The target is a bacterial glutamine amidotransferase type-2 domain-containing protein, possibly just one domain of it: MSDWIGHECGIAAVRLLKPLGYYVEKYGTPMYAVNKLSLLMEKQHNRGQDGAGAAAIKLDMPPGEPYIFRTRSADKNPIMQVRNRMVKSFSDARGKHPEKYQDAEWVKHNVLFAGELLLGHLRY

The starting binder is a nanobody (VHH): DVQLQASGGGSVQAGGSLRLSCVASQNLLIFYLMGWYRQVPGSQRERVALIGNGGYGLAGSVEGRFTISRDNAKNSIYLQMNNLKPEDSAVYYCRASRSGTYWGQGTQVTVSS

Residues are numbered sequentially along each chain, with no antibody numbering scheme. The site spans a target strand (I68 to T71), the loop before it, a helical stretch from R85 to K96 with the adjoining H97, and the nearby W106, N110, L112 and F113. The nanobody's CDR2 lies along the strand, while its CDR1 and CDR3 face the end of the helix. All structures and outcomes here come from prediction, and real binding may differ. Each step mutates the working design, the best nanobody so far, and is compared with it.

What happens with L to Y at position 58? This CDR2 leucine only grazes the target's P66, Y67 and I68. The mutation is predicted to destabilize the complex, so leucine stays. Tyrosine makes the same faint contacts, which leaves the loss unexplained.

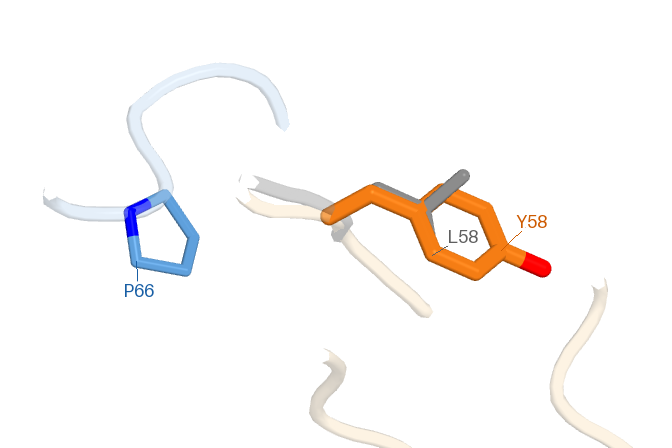
L to Y at position 58 beside target P66, with the old side chain in gray, the new one in orange and target residues in blue. Each close-up shows one of several predicted models, with close polar atoms joined by dashes; some don't hold up in repeat predictions, and the text doesn't count them.

How does L to Q at position 33 fare? In CDR1, L33 rests against the target's L112. Glutamine is expected to reduce affinity and is dropped. It forms a hydrogen bond to the backbone of target N110 but gives up the leucine pairing, and that nonpolar contact is probably worth more.

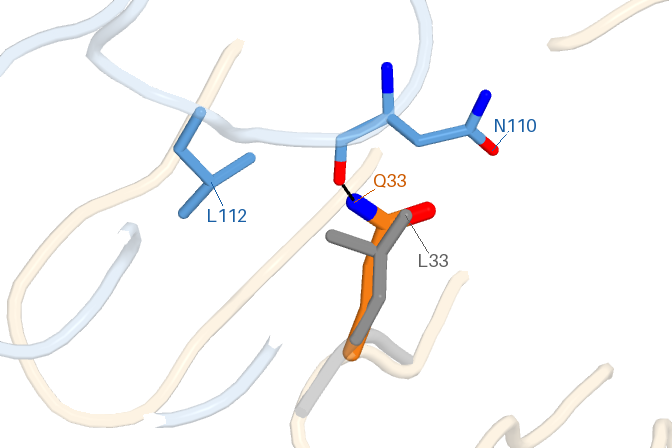
L to Q at position 33, with target N110 and L112.

What about N to S at position 53? This CDR2 asparagine leans on the target's K88. Predicted affinity is essentially unchanged, and the working design keeps asparagine. Serine holds the K88 contact and adds a hydrogen bond to target D92, perhaps gaining little because water bonds to these groups just as well.

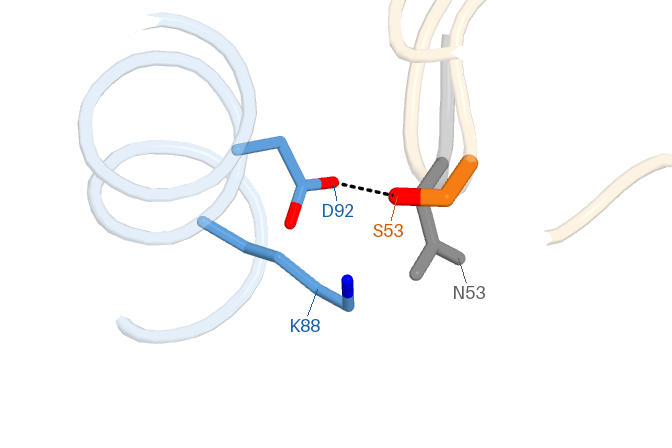
N to S at position 53, with target K88 and D92.

What follows from G to V at position 57? G57, in CDR2, brushes the target's P66, I68 and F69. Valine is predicted to destabilize the complex severely, and no reliable binding arrangement emerges. A branched side chain may not fit so near the strand, or the loop may need glycine's backbone freedom.

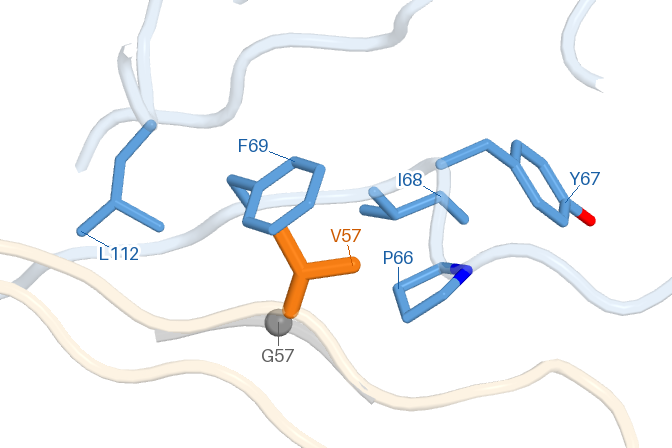
G to V at position 57, overlaid on the earlier pose with target P66 to F69 and L112.

How does the complex respond to L to D at position 58? The leucine sits lightly against target P66, Y67 and I68. A large drop in affinity is expected, with the nanobody's placement left uncertain. A charged carboxylate is plausibly a poor neighbor for this mostly nonpolar patch.

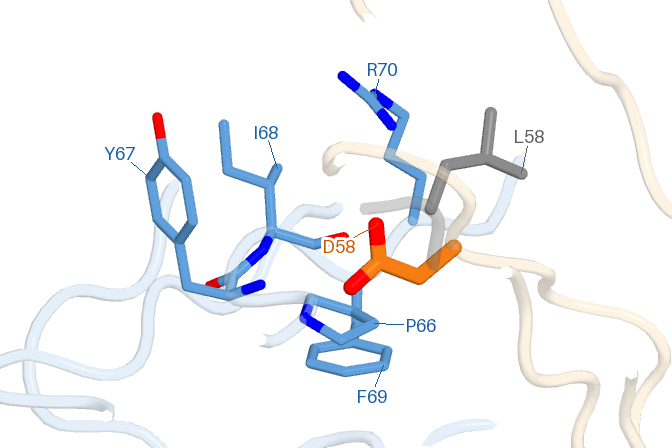
L to D at position 58, overlaid on the earlier pose with target P66 to R70.

What comes of combining G to P at position 55, Y to R at position 56 and A to G at position 59? In CDR2, G55 skims target R70, T71, L112 and F113, and A59 skims target G64 and P66. Y56 lies against target R70, and their backbones share a hydrogen bond. The set is predicted to destabilize the complex greatly and yields no trustworthy structure. Proline could distort the backbone pairing and arginine could repel R70, but their effects cannot be separated.

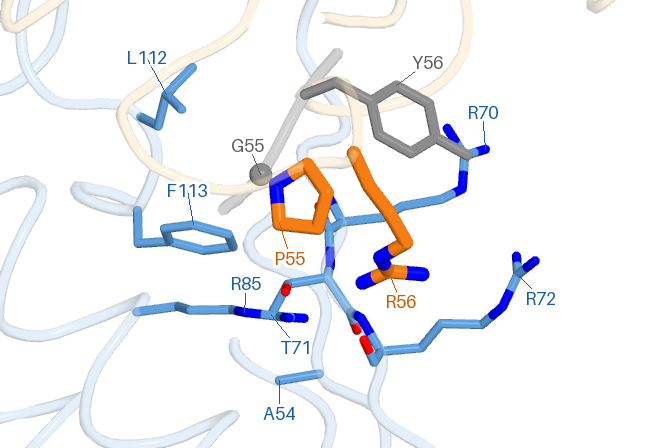
Y to R at position 56 and G to P at position 55, overlaid on the earlier pose near target R70, T71, L112 and F113.

And G to A at position 55, by itself? The glycine has only glancing contact with target R70, T71, L112 and F113. Alanine is expected to reduce affinity, so glycine remains. The new methyl group does meet target F113, but it may crowd the loop or restrict a backbone shape that suits glycine.

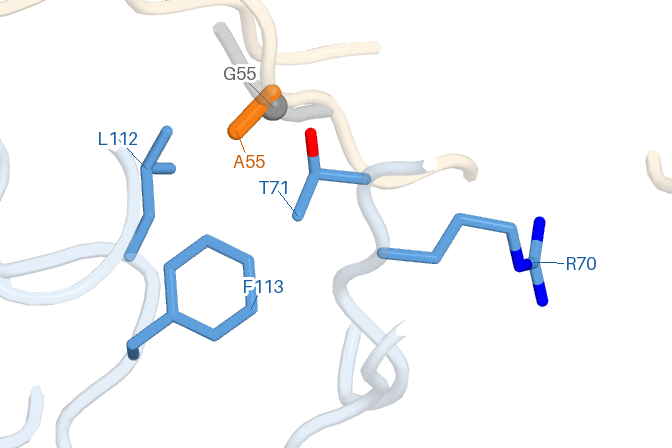
G to A at position 55, with target R70, T71, L112 and F113.

What does G to K at position 57 do? Here the glycine lies just within reach of target P66, I68 and F69. Lysine is predicted to destabilize the complex sharply, leaving no dependable binding mode. Since valine and lysine differ so much, the likely problem is having a side chain here at all.

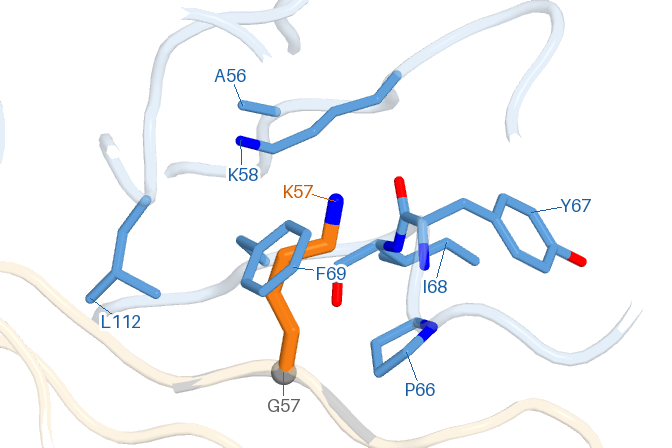
G to K at position 57, overlaid on the earlier pose near target P66 to F69 and L112.

What if I to W at position 30, Y to R at position 32 and G to I at position 57 come together? In CDR1, I30 grazes target K96, while Y32 nestles among target D92, A93, K96, H97 and W106. G57 skirts the target strand. Expected affinity falls steeply, and the nanobody cannot be placed reliably. Losing G57 might suffice, so this step says little about either CDR1 mutation.

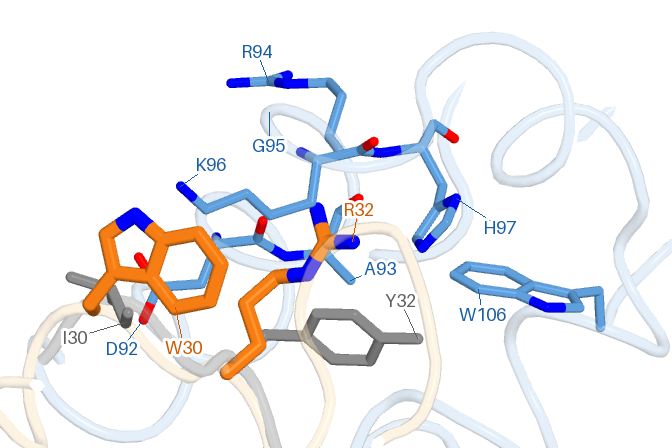
Y to R at position 32 and I to W at position 30, overlaid on the earlier pose with target D92 to H97 and W106.

Where do L to T at position 50, Y to E at position 56 and G to L at position 57 lead? L50, in CDR2, contacts target F69, Y56 pairs with target R70, and G57 lies beside the same strand. Together they are predicted to destabilize the complex badly, with no convincing arrangement found. Glutamate might seem a match for R70, but the design also loses nonpolar bulk at 50 and glycine at 57, so no single cause stands out.

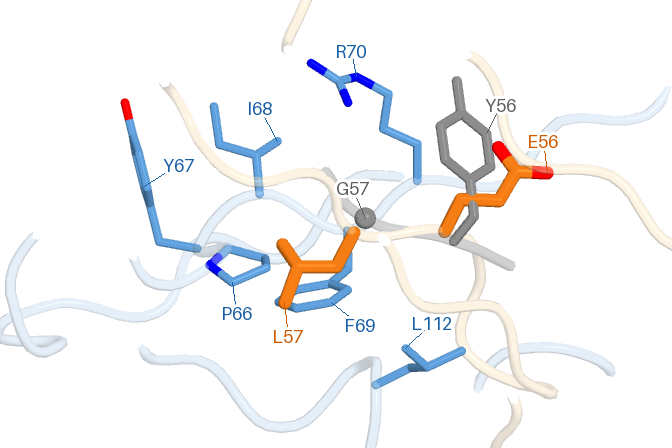
Y to E at position 56 and G to L at position 57, overlaid on the earlier pose with target P66 to R70 and L112.

What is the effect of G to D at position 52, N to S at position 53 and L to Y at position 58? G52, in CDR2, hardly reaches target L112, N53 leans on target K88, and L58 grazes target P66 to I68. This combination is predicted to stabilize the complex, and all three mutations enter the working design. D52 forms a hydrogen bond with target S89 and sits against L112, which the nanobody's L50 now also reaches. S53 and Y58 keep their predecessors' contacts. Separately, the serine was neutral and the tyrosine unfavorable, which suggests that D52 contributes, though it is never tried alone.

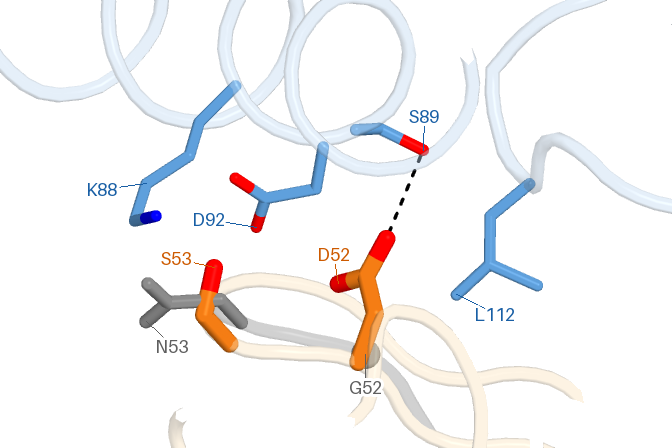
N to S at position 53 and G to D at position 52, with target K88, S89, D92 and L112.

How do Y to R at position 32, D to N at position 52 and S to L at position 53 fare? Y32 sits between the target's helix end and W106, D52 bonds to target S89, and S53 touches target K88. The trio is expected to reduce affinity drastically and gives no credible placement. Removing a ring, neutralizing a charge and enlarging a small polar residue could each play a part.

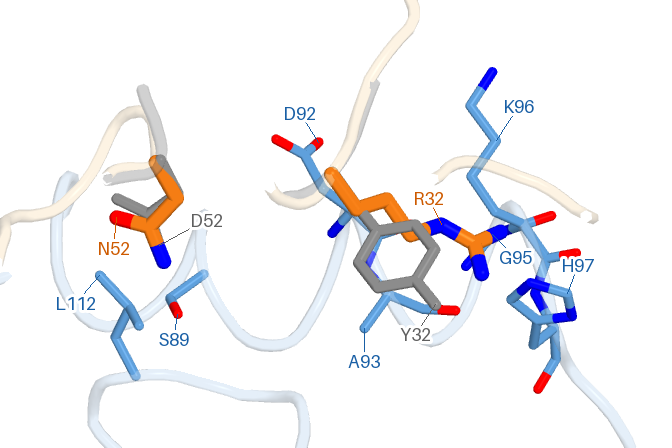
Y to R at position 32 and D to N at position 52, overlaid on the earlier pose near target S89, D92, K96, H97 and L112.

What about Y to F at position 32 with G to P at position 54? Y32 contacts target D92, A93, K96, H97 and W106, and the backbone of G54 in CDR2 forms a hydrogen bond with target T71. The pair is predicted to destabilize the complex substantially. Phenylalanine keeps the tyrosine's contacts, and proline keeps the T71 bond while reaching target R85, but the nanobody's S53 loses target K88. Proline may be straining the loop, although the missing tyrosine hydroxyl could also matter.

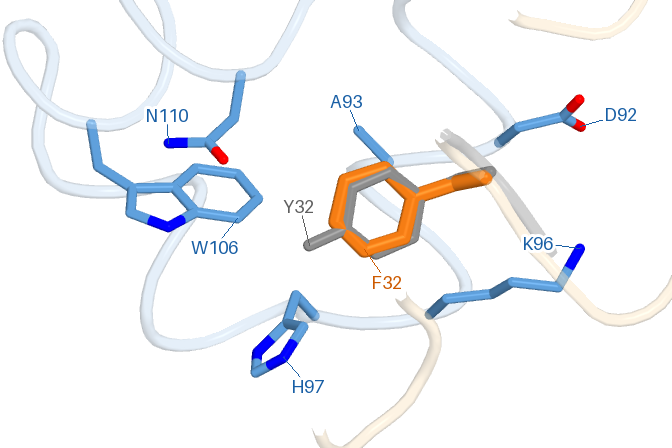
Y to F at position 32, with target D92, A93, K96, H97, W106 and N110.

What happens with Y to N at position 58? The tyrosine makes only light contact with target P66, Y67 and I68. Asparagine is expected to reduce affinity greatly. The nanobody adopts a different pose, in which N58 has no consistent partner. Taken with the aspartate result, this suggests that small polar residues suit the position poorly, perhaps because a larger side chain supports the loop.

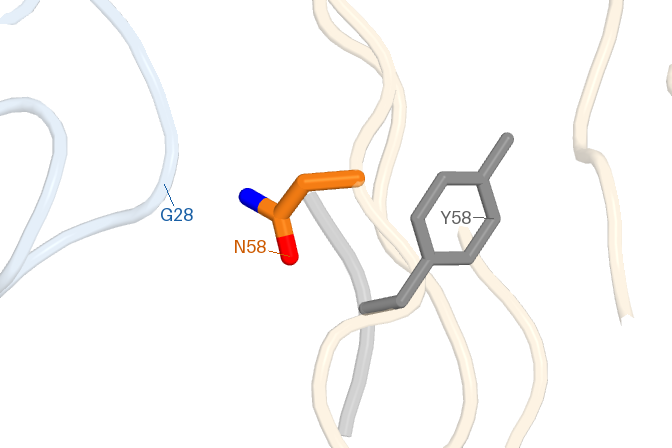
Y to N at position 58, with the old binder overlaid on the new pose near target G28.

What results from D to W at position 52, S to Y at position 53 and G to P at position 57? D52 engages target S89 and L112, S53 meets target K88, and G57 borders the strand. A major destabilization is predicted, and no well-defined complex forms. The new rings may crowd the target helix, but replacing G57 could account for the loss too.

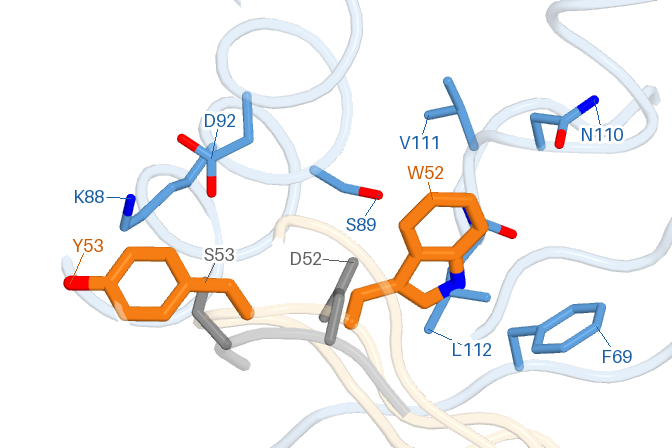
D to W at position 52 and S to Y at position 53, overlaid on the earlier pose near target K88, S89, D92 and L112.

And G to R at position 54 with G to E at position 55? G54 bonds through its backbone to target T71, while G55 brushes target R70, T71, L112 and F113. These mutations are expected to reduce affinity heavily, leaving the binding geometry unresolved. Long charged side chains probably fit poorly in this close approach, consistent with the cost of even alanine at 55.

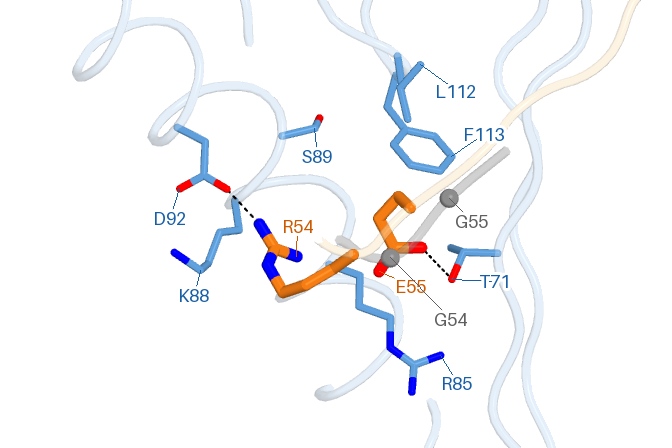
G to E at position 55 and G to R at position 54, near target T71, R85, K88, L112 and F113.

How does the design respond to Y to N at position 32, Y to E at position 56 and S to Q at position 99? Y32 spans the target's helix end and W106, Y56 lies along target R70, and S99 in CDR3 grazes target K96 and H97. The step is predicted to destabilize the complex markedly. N32 keeps target D92 and forms a hydrogen bond with H97, but loses A93, K96 and W106. E56 retains only the backbone bond to R70, and Q99 stays peripheral. The nanobody's F31 gains a backbone bond to target K96, yet the new bonds apparently cannot make up for the lost aromatic contact.

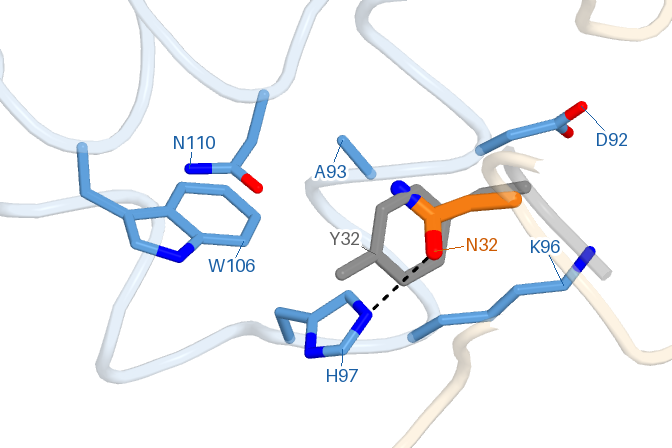
Y to N at position 32, with target D92, A93, K96, H97, W106 and N110.

What does L to N at position 29 bring? This CDR1 leucine has no lasting contact with the target. The mutation is expected to enhance affinity and joins the working design. The backbone of N29 forms a hydrogen bond with target K96. Since that bond does not use the side chain, asparagine may act indirectly, by adjusting the loop or replacing an exposed greasy group.

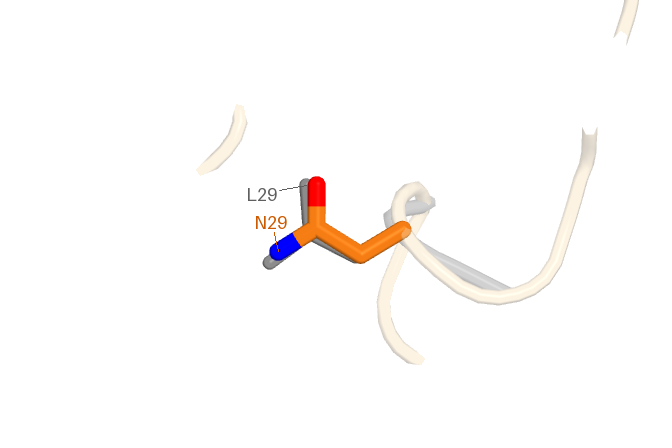
L to N at position 29, with no target residue close enough to be drawn.

What comes of R to G at position 98 with S to K at position 99? In the working design's CDR3, R98 only brushes target K96 and H97, while the backbone of S99 bonds to H97. The pair is predicted to stabilize the complex and is kept. The backbone bond to H97 passes to G98, K99 makes only slight contact, and the nanobody's N29 loses its bond to target K96. Glycine may let the loop settle more comfortably, but the contacts do not explain the gain, and neither mutation is tested alone.

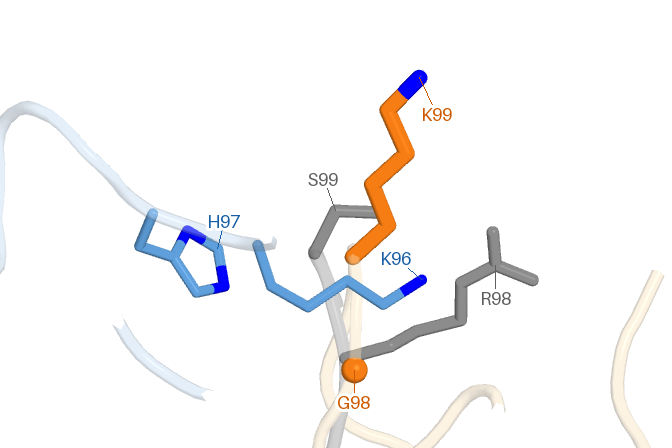
S to K at position 99 and R to G at position 98, with target K96 and H97.

The best design overall carries N29, D52, S53, Y58, G98 and K99. Its interface is modelled with confidence, and its predicted affinity is far above that of the start: DVQLQASGGGSVQAGGSLRLSCVASQNLNIFYLMGWYRQVPGSQRERVALIDSGGYGYAGSVEGRFTISRDNAKNSIYLQMNNLKPEDSAVYYCRASGKGTYWGQGTQVTVSS

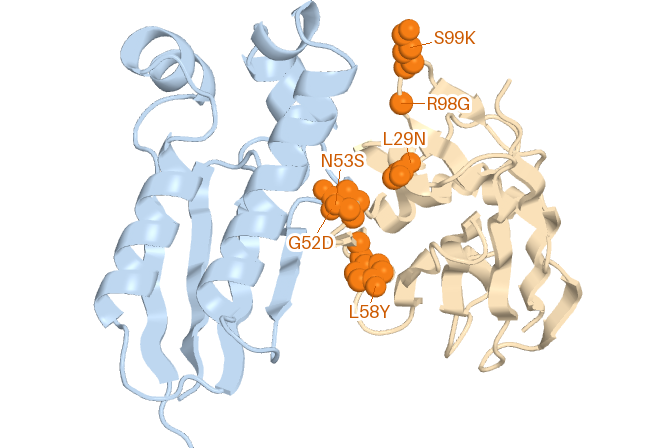
The whole final complex, with the target in pale blue, the binder in pale orange and side chains that differ from the start as orange spheres.

What does this target want from a binder? The predictions favor a CDR2 that lies close along the target strand, with backbone hydrogen bonds from binder G54 to T71 and from binder Y56 to R70. They favor tyrosine at binder positions 32 and 56, against the helix end and R70 respectively, and leucines at 33 and 50 to cover target L112 and F69. Beside the target helix, the favored pair is D52, bonded to S89, and a small polar residue at 53, while G98 offers its backbone to target H97. Framework salt bridges, from binder R47 to target E65 and binder E63 to target R70, appear in both the starting and final designs but are never varied.

The predictions argue against replacing the binder's glycines at 55 and 57, and less conclusively at 54. They also disfavor small polar or acidic residues at 58, and giving up nonpolar contact for an extra hydrogen bond.